How can a small helical protein grip a surface where hydrophobic side chains, spread over helices, strands and loops, lie among charged and polar groups? That is the problem posed by this site on a bacterial DUF262 domain-containing protein. Nothing here comes from an experiment: structures and binding outcomes alike are computed.

Target: MQKKFTAKIVQISDIVEWYSKGEINYSPKYQRNSVWNDNAKSYLIDTIIRGMPIPPIFLHQRVDISTRKNNREVIDGQQRLRAIIDFVHNESFNIMKKHNQDVGGMYFSQLDDDFKKEVLQYEIIAQVINEESDSVIYDMFSRLNSN

Starting binder: SDDFDSEDELIDAARSLLVEMRPLLIRLIRRLGNRDVPSERRARYLRVFQEASRVVEPFFLRADEDDGYAGVDEDEFFRLRYAVRQAREVLAED

Folding the sequences together gives this model.
């Protein structure tokens, strides 16, 4: 029986933890090579701070039997996750003033605690599929990119 | 006169709908995870959730855009408004 994506709610704090532990990986085989600039990244962070939705991310999850840990490969949403990780963990860009007058010019660590909490506790919708073949994932990836 | 006299007015209206949609999407996910939901209701929640997710996507910034809402037109706005209504209706039928 072909497996299907299961929708789950994941906090940004969970994403950052997975990244820091090497438990989530970007996969170039399902991703265009375009990389967001800081303007696009800042716009996504502003969307999060304003409480607006972002599109679901799509993950392929595999169990590594030797370590007994999950590893997650990003099928879709790589640039959105890069923006989140770059803001929260790497602090490699700030929010642009043109996107948000209240927090413009701030890196994550410069935000008031209330804004930090809003970002870390922001719930992302993740579509997760477990232990699927590359050919099925490639077909799904092609459909997601045809938008 | 005109419902949307400027791109900024359209964008502001879309932002309001997006803020409204987010809790609806979360409620739909919770219903999909509830084991007590009958199969036929689960399928309807899934279809509404998938359509709502797809409708939200055009409101995101492409890598080269200064404003992720640039190029949003009235058709995209009306699809968003309809998706919000559909999500509310399916959640209310419980």
């Amino acid at each position: 029986m072909q497996k299907k994506f299961t929708a789950k709610i994941v906090q940004i704090s969970d994403i950052v933890e997975w990244y820091s532990k090497g438990e989530i990986n970007y996969s170039p085989k399902y991703q265009r090579n375009s990389v967001w600039n800081d303007n696009a990244k800042s716009y996504l962070i502003d969307t999060i701070i304003r409480g607006m939705p972002i599109p679901p991310i799509f993950l392929h999850q595999r169990v590594d039997i030797s370590t007994r840990k999950n590893n997650r490969e990003v099928i879709d949403g790589q640039q959105r996750l890069r923006a989140i990780i770059d803001f929260v963990h790497n602090e490699s860009f700030n929010i642009m003033k043109k996107h948000n007058q209240d927090v413009g010019g701030m890196y994550f660590s410069q935000l008031d605690d209330d804004f930090k909490k809003e970002v870390l506790q922001y719930e992302i919708i993740a579509q997760v599929i477990n232990e699927e073949s590359d050919s099925v994932i490639y077909d799904m990836f092609s459909r997601l990119n045809s938008n | 006169s005109d419902d949307f006299d400027s791109e900024d007015e359209l964008i502001d209206a879309a932002r309001s709908l997006l803020v409204e949609m987010r809790p609806l999407l979360i409620r739909l996910i919770r219903r999909l995870g509830n084991r007590d939901v009958p199969s036929e209701r689960r399928a309807r929640y899934l279809r509404v959730f998938q359509e709502a997710s797809r409708v939200v996507e055009p409101f995101f910034l492409r890598a080269d855009e200064d404003d992720g809402y640039a190029g949003v037109d009235e058709d995209e706005f009306f699809r968003l408004r309809y998706a919000v209504r559909q999500a509310r209706e399916v959640l209310a039928e419980d």

All mutations are in the binder, and each design is compared with the working design, the best so far.

## Design 1: E57P

Glu57, in helix 2, makes no steady target contact. What does E57P do?

Prediction: Affinity is much lower, and no reliable binding pose emerges. Proline lacks a backbone NH and probably disrupts the helix.

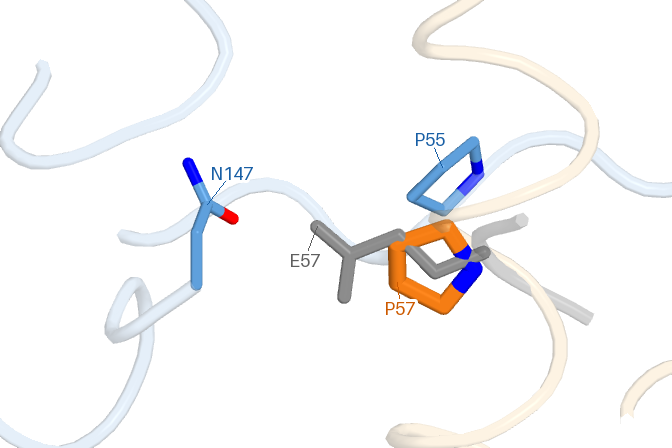
E57P near target Pro55 and Asn147, with the old side chain gray, the new one orange and target residues blue. These views use one predicted model apiece and draw its polar contacts as dashes; the text goes by what most predictions agree on, which may be fewer bonds.

## Design 2: L18E and I26H

In helix 1, Leu18 lies against target Met52 and Pro53, and Ile26 against target Ile9. How do L18E and I26H fare together?

Prediction: This is expected to be a far weaker binder, with no dependable pose. Both mutations put polar groups against hydrophobic partners, so either could be responsible.

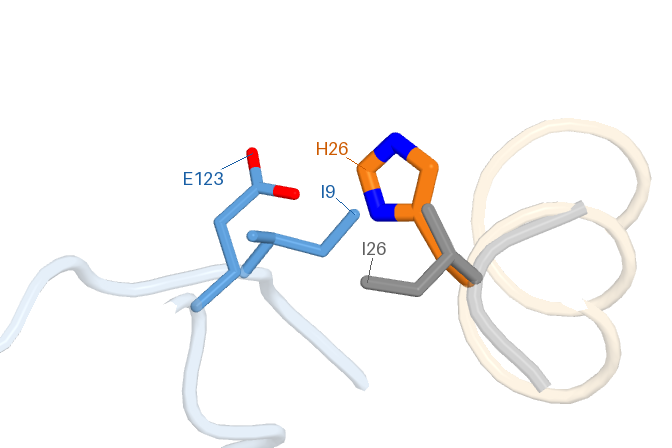
I26H, overlaid on the earlier pose, with target Ile9 and Glu123.

## Design 3: F60E

Phe60, in helix 2, rests on target Leu44, Pro53, Ile54 and Pro55. What follows from F60E?

Prediction: Predicted affinity falls sharply, and the binder's placement becomes uncertain. Burying a carboxylate in this hydrophobic patch probably costs too much lost hydration.

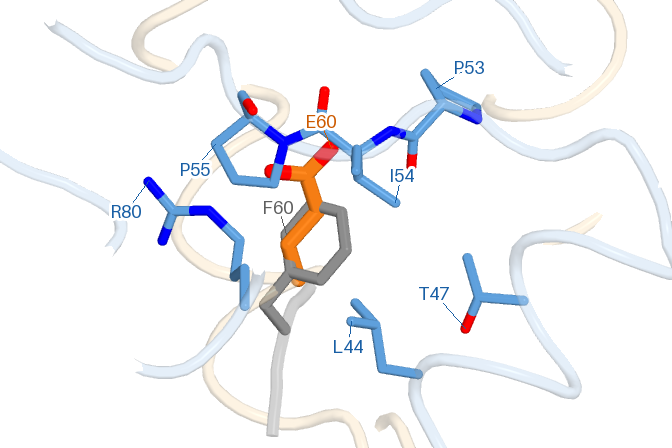
F60E, overlaid on the earlier pose, with target Leu44, Pro53, Ile54, Pro55 and neighbours.

## Design 4: I26G

Ile26 touches target Ile9. What happens with I26G alone?

Prediction: A much weaker binder is expected, without a convincing pose. Glycine removes the hydrophobic contact and may also loosen helix 1.

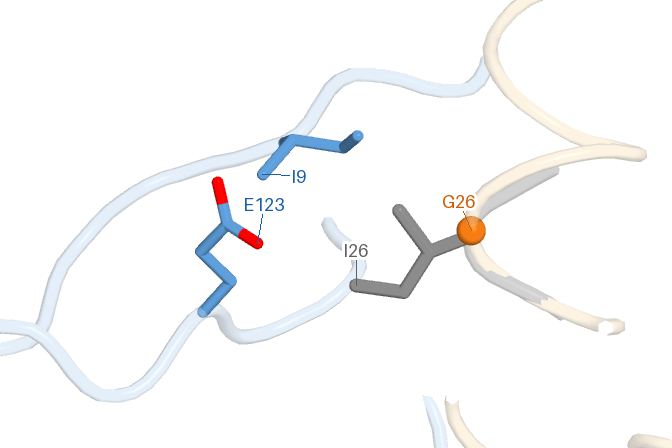
I26G, overlaid on the earlier pose, with target Ile9 and Glu123.

## Design 5: L25K and L61I

Leu25 in helix 1 grazes target Pro53 and Ile125, while Leu61 in helix 2 brushes target Tyr43. What is the effect of L25K with L61I?

Prediction: Predicted affinity is lower, and the pose is unreliable. Lysine brings charge toward nonpolar residues, and branched isoleucine suits helices less well than leucine; either may contribute.

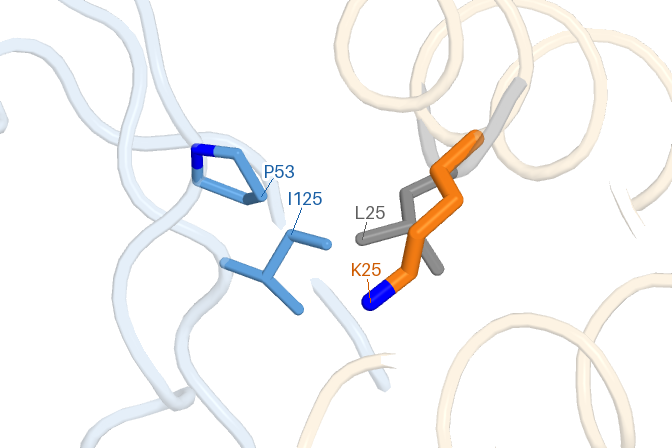
L25K with target Pro53 and Ile125.

## Design 6: R41Q

Arg41, in helix 2, has no lasting contact with the target. How does R41Q fare?

Prediction: This is expected to be a stronger binder. Gln41 makes no steady contact either, so the contacts do not explain the gain. R41Q enters the working design.

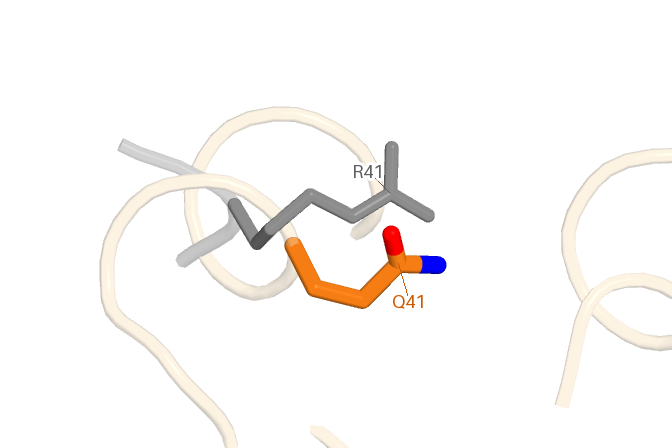
R41Q, with no target residue close enough to draw.

## Design 7: D66N and Y69L

Asp66 in helix 2 lightly touches target Asn39 and His99. Tyr69, in a loop, leans on target Tyr43 and Met52. What do D66N and Y69L do?

Prediction: Predicted affinity drops. Neither new residue holds a steady contact. Leucine may lack the reach of the aromatic ring, although D66N could share the blame.

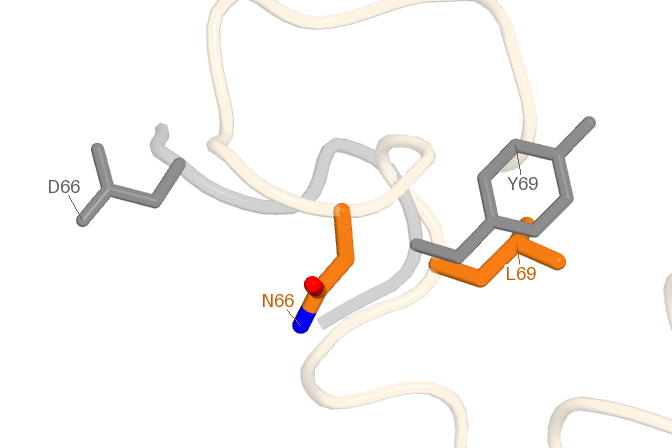
Y69L and D66N, with the old binder overlaid on the new pose and no target residue close enough to draw.

## Design 8: R22Y and D67Q

Arg22, in helix 1, contacts target Met52, Pro53 and Tyr122, and hydrogen-bonds to Tyr122 and the Glu123 backbone. The binder's loop residue Asp67 grazes target Tyr43. What comes of R22Y with D67Q?

Prediction: The result is expected to be a far weaker binder, with no trustworthy pose. A rigid ring may fit poorly where flexible arginine lay, but the mutations cannot be judged separately.

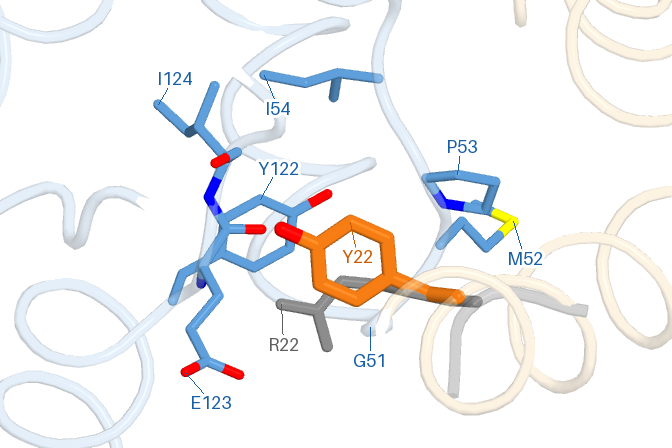
R22Y, overlaid on the earlier pose, with target Gly51, Met52, Pro53, Tyr122, Glu123 and neighbours.

## Design 9: R22N and D67G

Arg22 again starts against target Met52, Pro53, Tyr122 and Glu123, and Asp67 beside target Tyr43. What comes of R22N with D67G?

Prediction: Predicted affinity is higher. Asn22 hydrogen-bonds to the target's Gly51 backbone and nestles against Gly51, Met52 and Pro53; Gly67 makes no steady contact. Binder Leu25 now presses on target Pro53, and binder Phe60 on target Arg80. The short amide may allow a closer fit, or glycine may relax the loop. Both mutations join the working design.

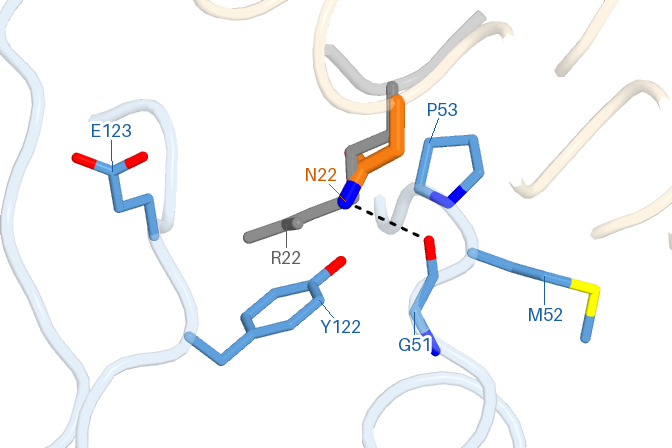
R22N with target Gly51, Met52, Pro53, Tyr122 and Glu123.

## Design 10: V19P

Val19, in helix 1, just reaches target Arg50, Gly51 and Met52. What does V19P do?

Prediction: Computed affinity is far lower, and no clear pose remains. Proline probably distorts the helix between the binder's contact residues Leu18 and Asn22.

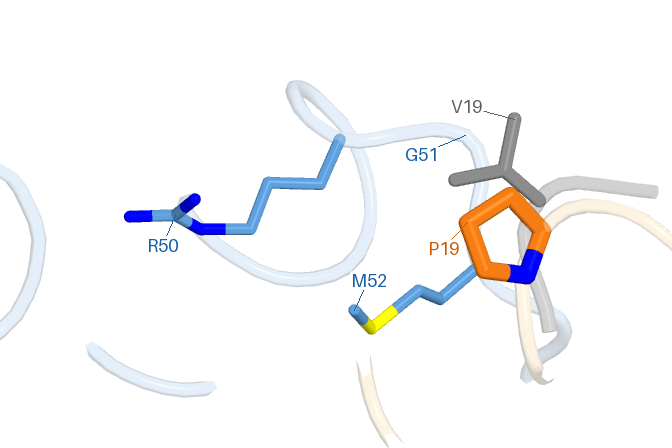
V19P with target Arg50, Gly51 and Met52.

## Design 11: D64L

Asp64, in helix 2, sits against target Trp36. What follows from D64L?

Prediction: A stronger binder is expected. Leu64 keeps the contact with target Trp36 and adds Ala40 and Tyr43. A nonpolar side chain likely suits this largely aromatic surface better than a carboxylate. The working design takes on D64L.

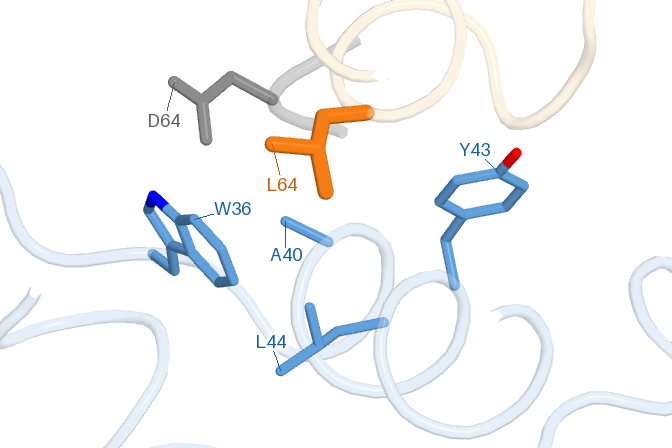
D64L with target Trp36, Ala40, Tyr43 and Leu44.

## Design 12: V55I

Val55, in helix 2, makes no steady target contact. What is the effect of V55I?

Prediction: Predicted affinity is about the same. Ile55 also stays off the target, so the extra carbon probably has little to act on. Val55 stays.

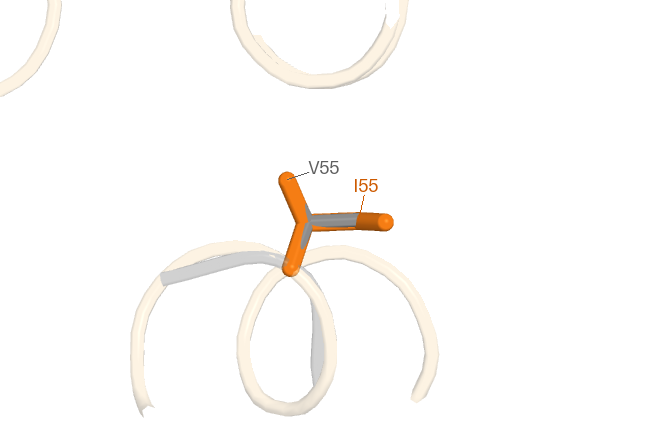
V55I, with no target residue close enough to draw.

## Design 13: I29V

Ile29, in helix 1, covers target Ala7, Ile9 and Ile125. How does I29V fare?

Prediction: Expected binding is essentially unchanged. Val29 keeps those partners and adds target Lys8, while binder Tyr69 loses target Met52. The smaller hydrophobic group seems sufficient, but is not adopted.

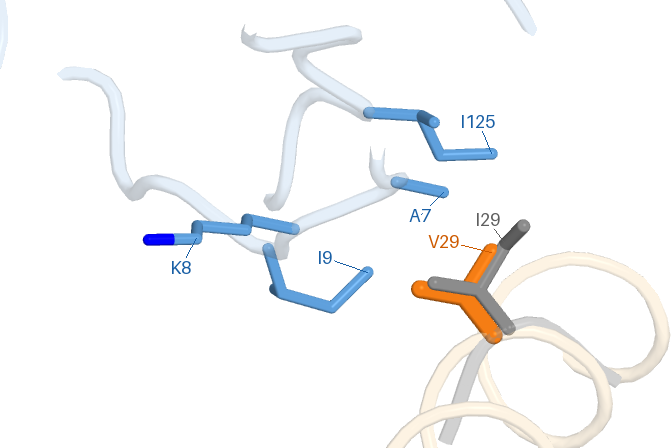
I29V with target Ala7, Lys8, Ile9 and Ile125.

## Design 14: F60Y

Phe60 now contacts target Leu44, Ile54, Pro55 and Arg80. What happens with F60Y?

Prediction: Predicted affinity is much lower. Tyr60 retains target Pro55 and Arg80 but loses Leu44 and Ile54. Binder Leu64 also loses target Ala40, and binder Tyr69 loses target Met52. The hydroxyl probably keeps the ring from seating in a patch that, as with glutamate, disfavors polar groups.

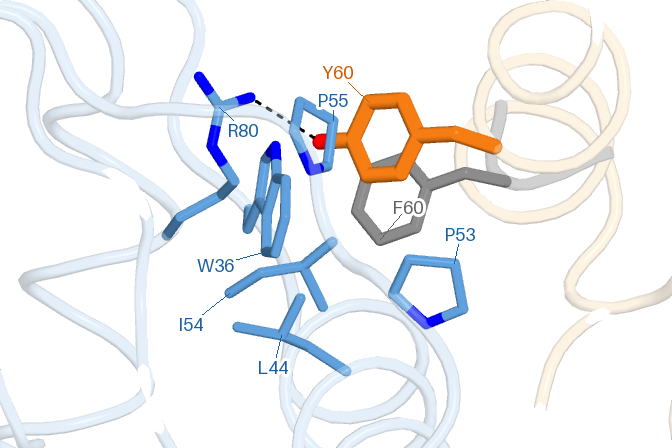
F60Y with target Trp36, Leu44, Pro53, Ile54, Pro55 and Arg80.

## Design 15: I26L

Ile26 now lies against target Ile9, Glu123 and Ile125. What does I26L do?

Prediction: Computed affinity is comparable. Leu26 keeps the same partners; binder Arg30 gains contact with target Ile9, and binder Tyr69 loses target Met52. Hydrophobic bulk seems to matter more here than branching. Ile26 is retained.

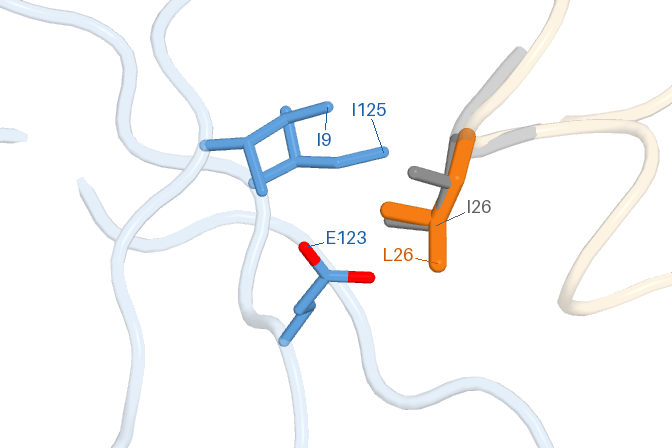
I26L with target Ile9, Glu123 and Ile125.

## Design 16: V19P and I29V

Val19 skims target Arg50, Gly51 and Met52, and Ile29 meets target Ala7, Ile9 and Ile125. How do V19P and I29V fare together?

Prediction: This is expected to be a weaker binder. Pro19 touches target Met52, and Val29 keeps its predecessor's partners and adds target Lys8. Binder Asn22 loses its hydrogen bond and packing with target Gly51, and binder Tyr69 loses target Met52. Since I29V alone changes little, proline is the likely cause. The drop is milder than in design 10, but that design also lacks D64L.

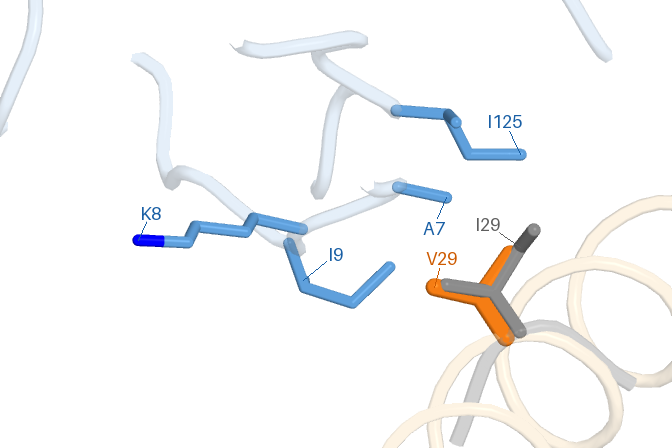
I29V with target Ala7, Lys8, Ile9 and Ile125.

## What this target wants

The best overall is design 11, carrying R22N, R41Q, D64L and D67G. Its modelled interface is confident, and its predicted affinity is far higher than that of the starting binder.

Final binder: SDDFDSEDELIDAARSLLVEMNPLLIRLIRRLGNRDVPSEQRARYLRVFQEASRVVEPFFLRALEDGGYAGVDEDEFFRLRYAVRQAREVLAED

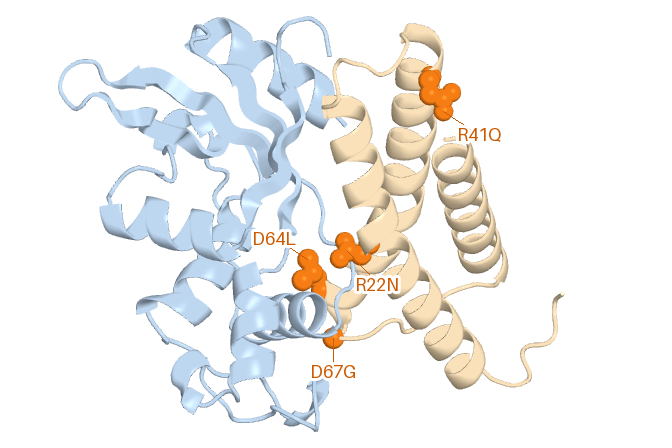
The final complex, with the target pale blue, the binder pale orange and side chains that differ from the start as orange spheres.

The predictions favor a mostly hydrophobic face across both helices. In helix 1, binder Leu18 and Leu25 cover the target's Met52 and Pro53 loop, while compact, polar Asn22 bonds to its Gly51 backbone. Binder positions 26 and 29 suit aliphatic side chains against target Ile9 and Ile125: isoleucine or leucine at 26, isoleucine or valine at 29. At the edge, binder Arg30 forms a salt bridge with target Glu123.

In helix 2, the predictions favor phenylalanine at 60, against target Leu44, Ile54 and Pro55, and leucine at 64, against target Trp36, Ala40 and Tyr43. In the loop beyond, binder Tyr69 hydrogen-bonds to target Tyr43 and touches Met52. Binder Gln41 is favored for reasons the contacts leave open, and Gly67 only in company with Asn22.

The predictions argue against proline at binder positions 19 and 57, glycine at 26, and charge or even a hydroxyl at 60. With less certainty, because these come only from paired mutations, they also discourage charge at 18 or 25, tyrosine at 22 and removal of the ring at 69.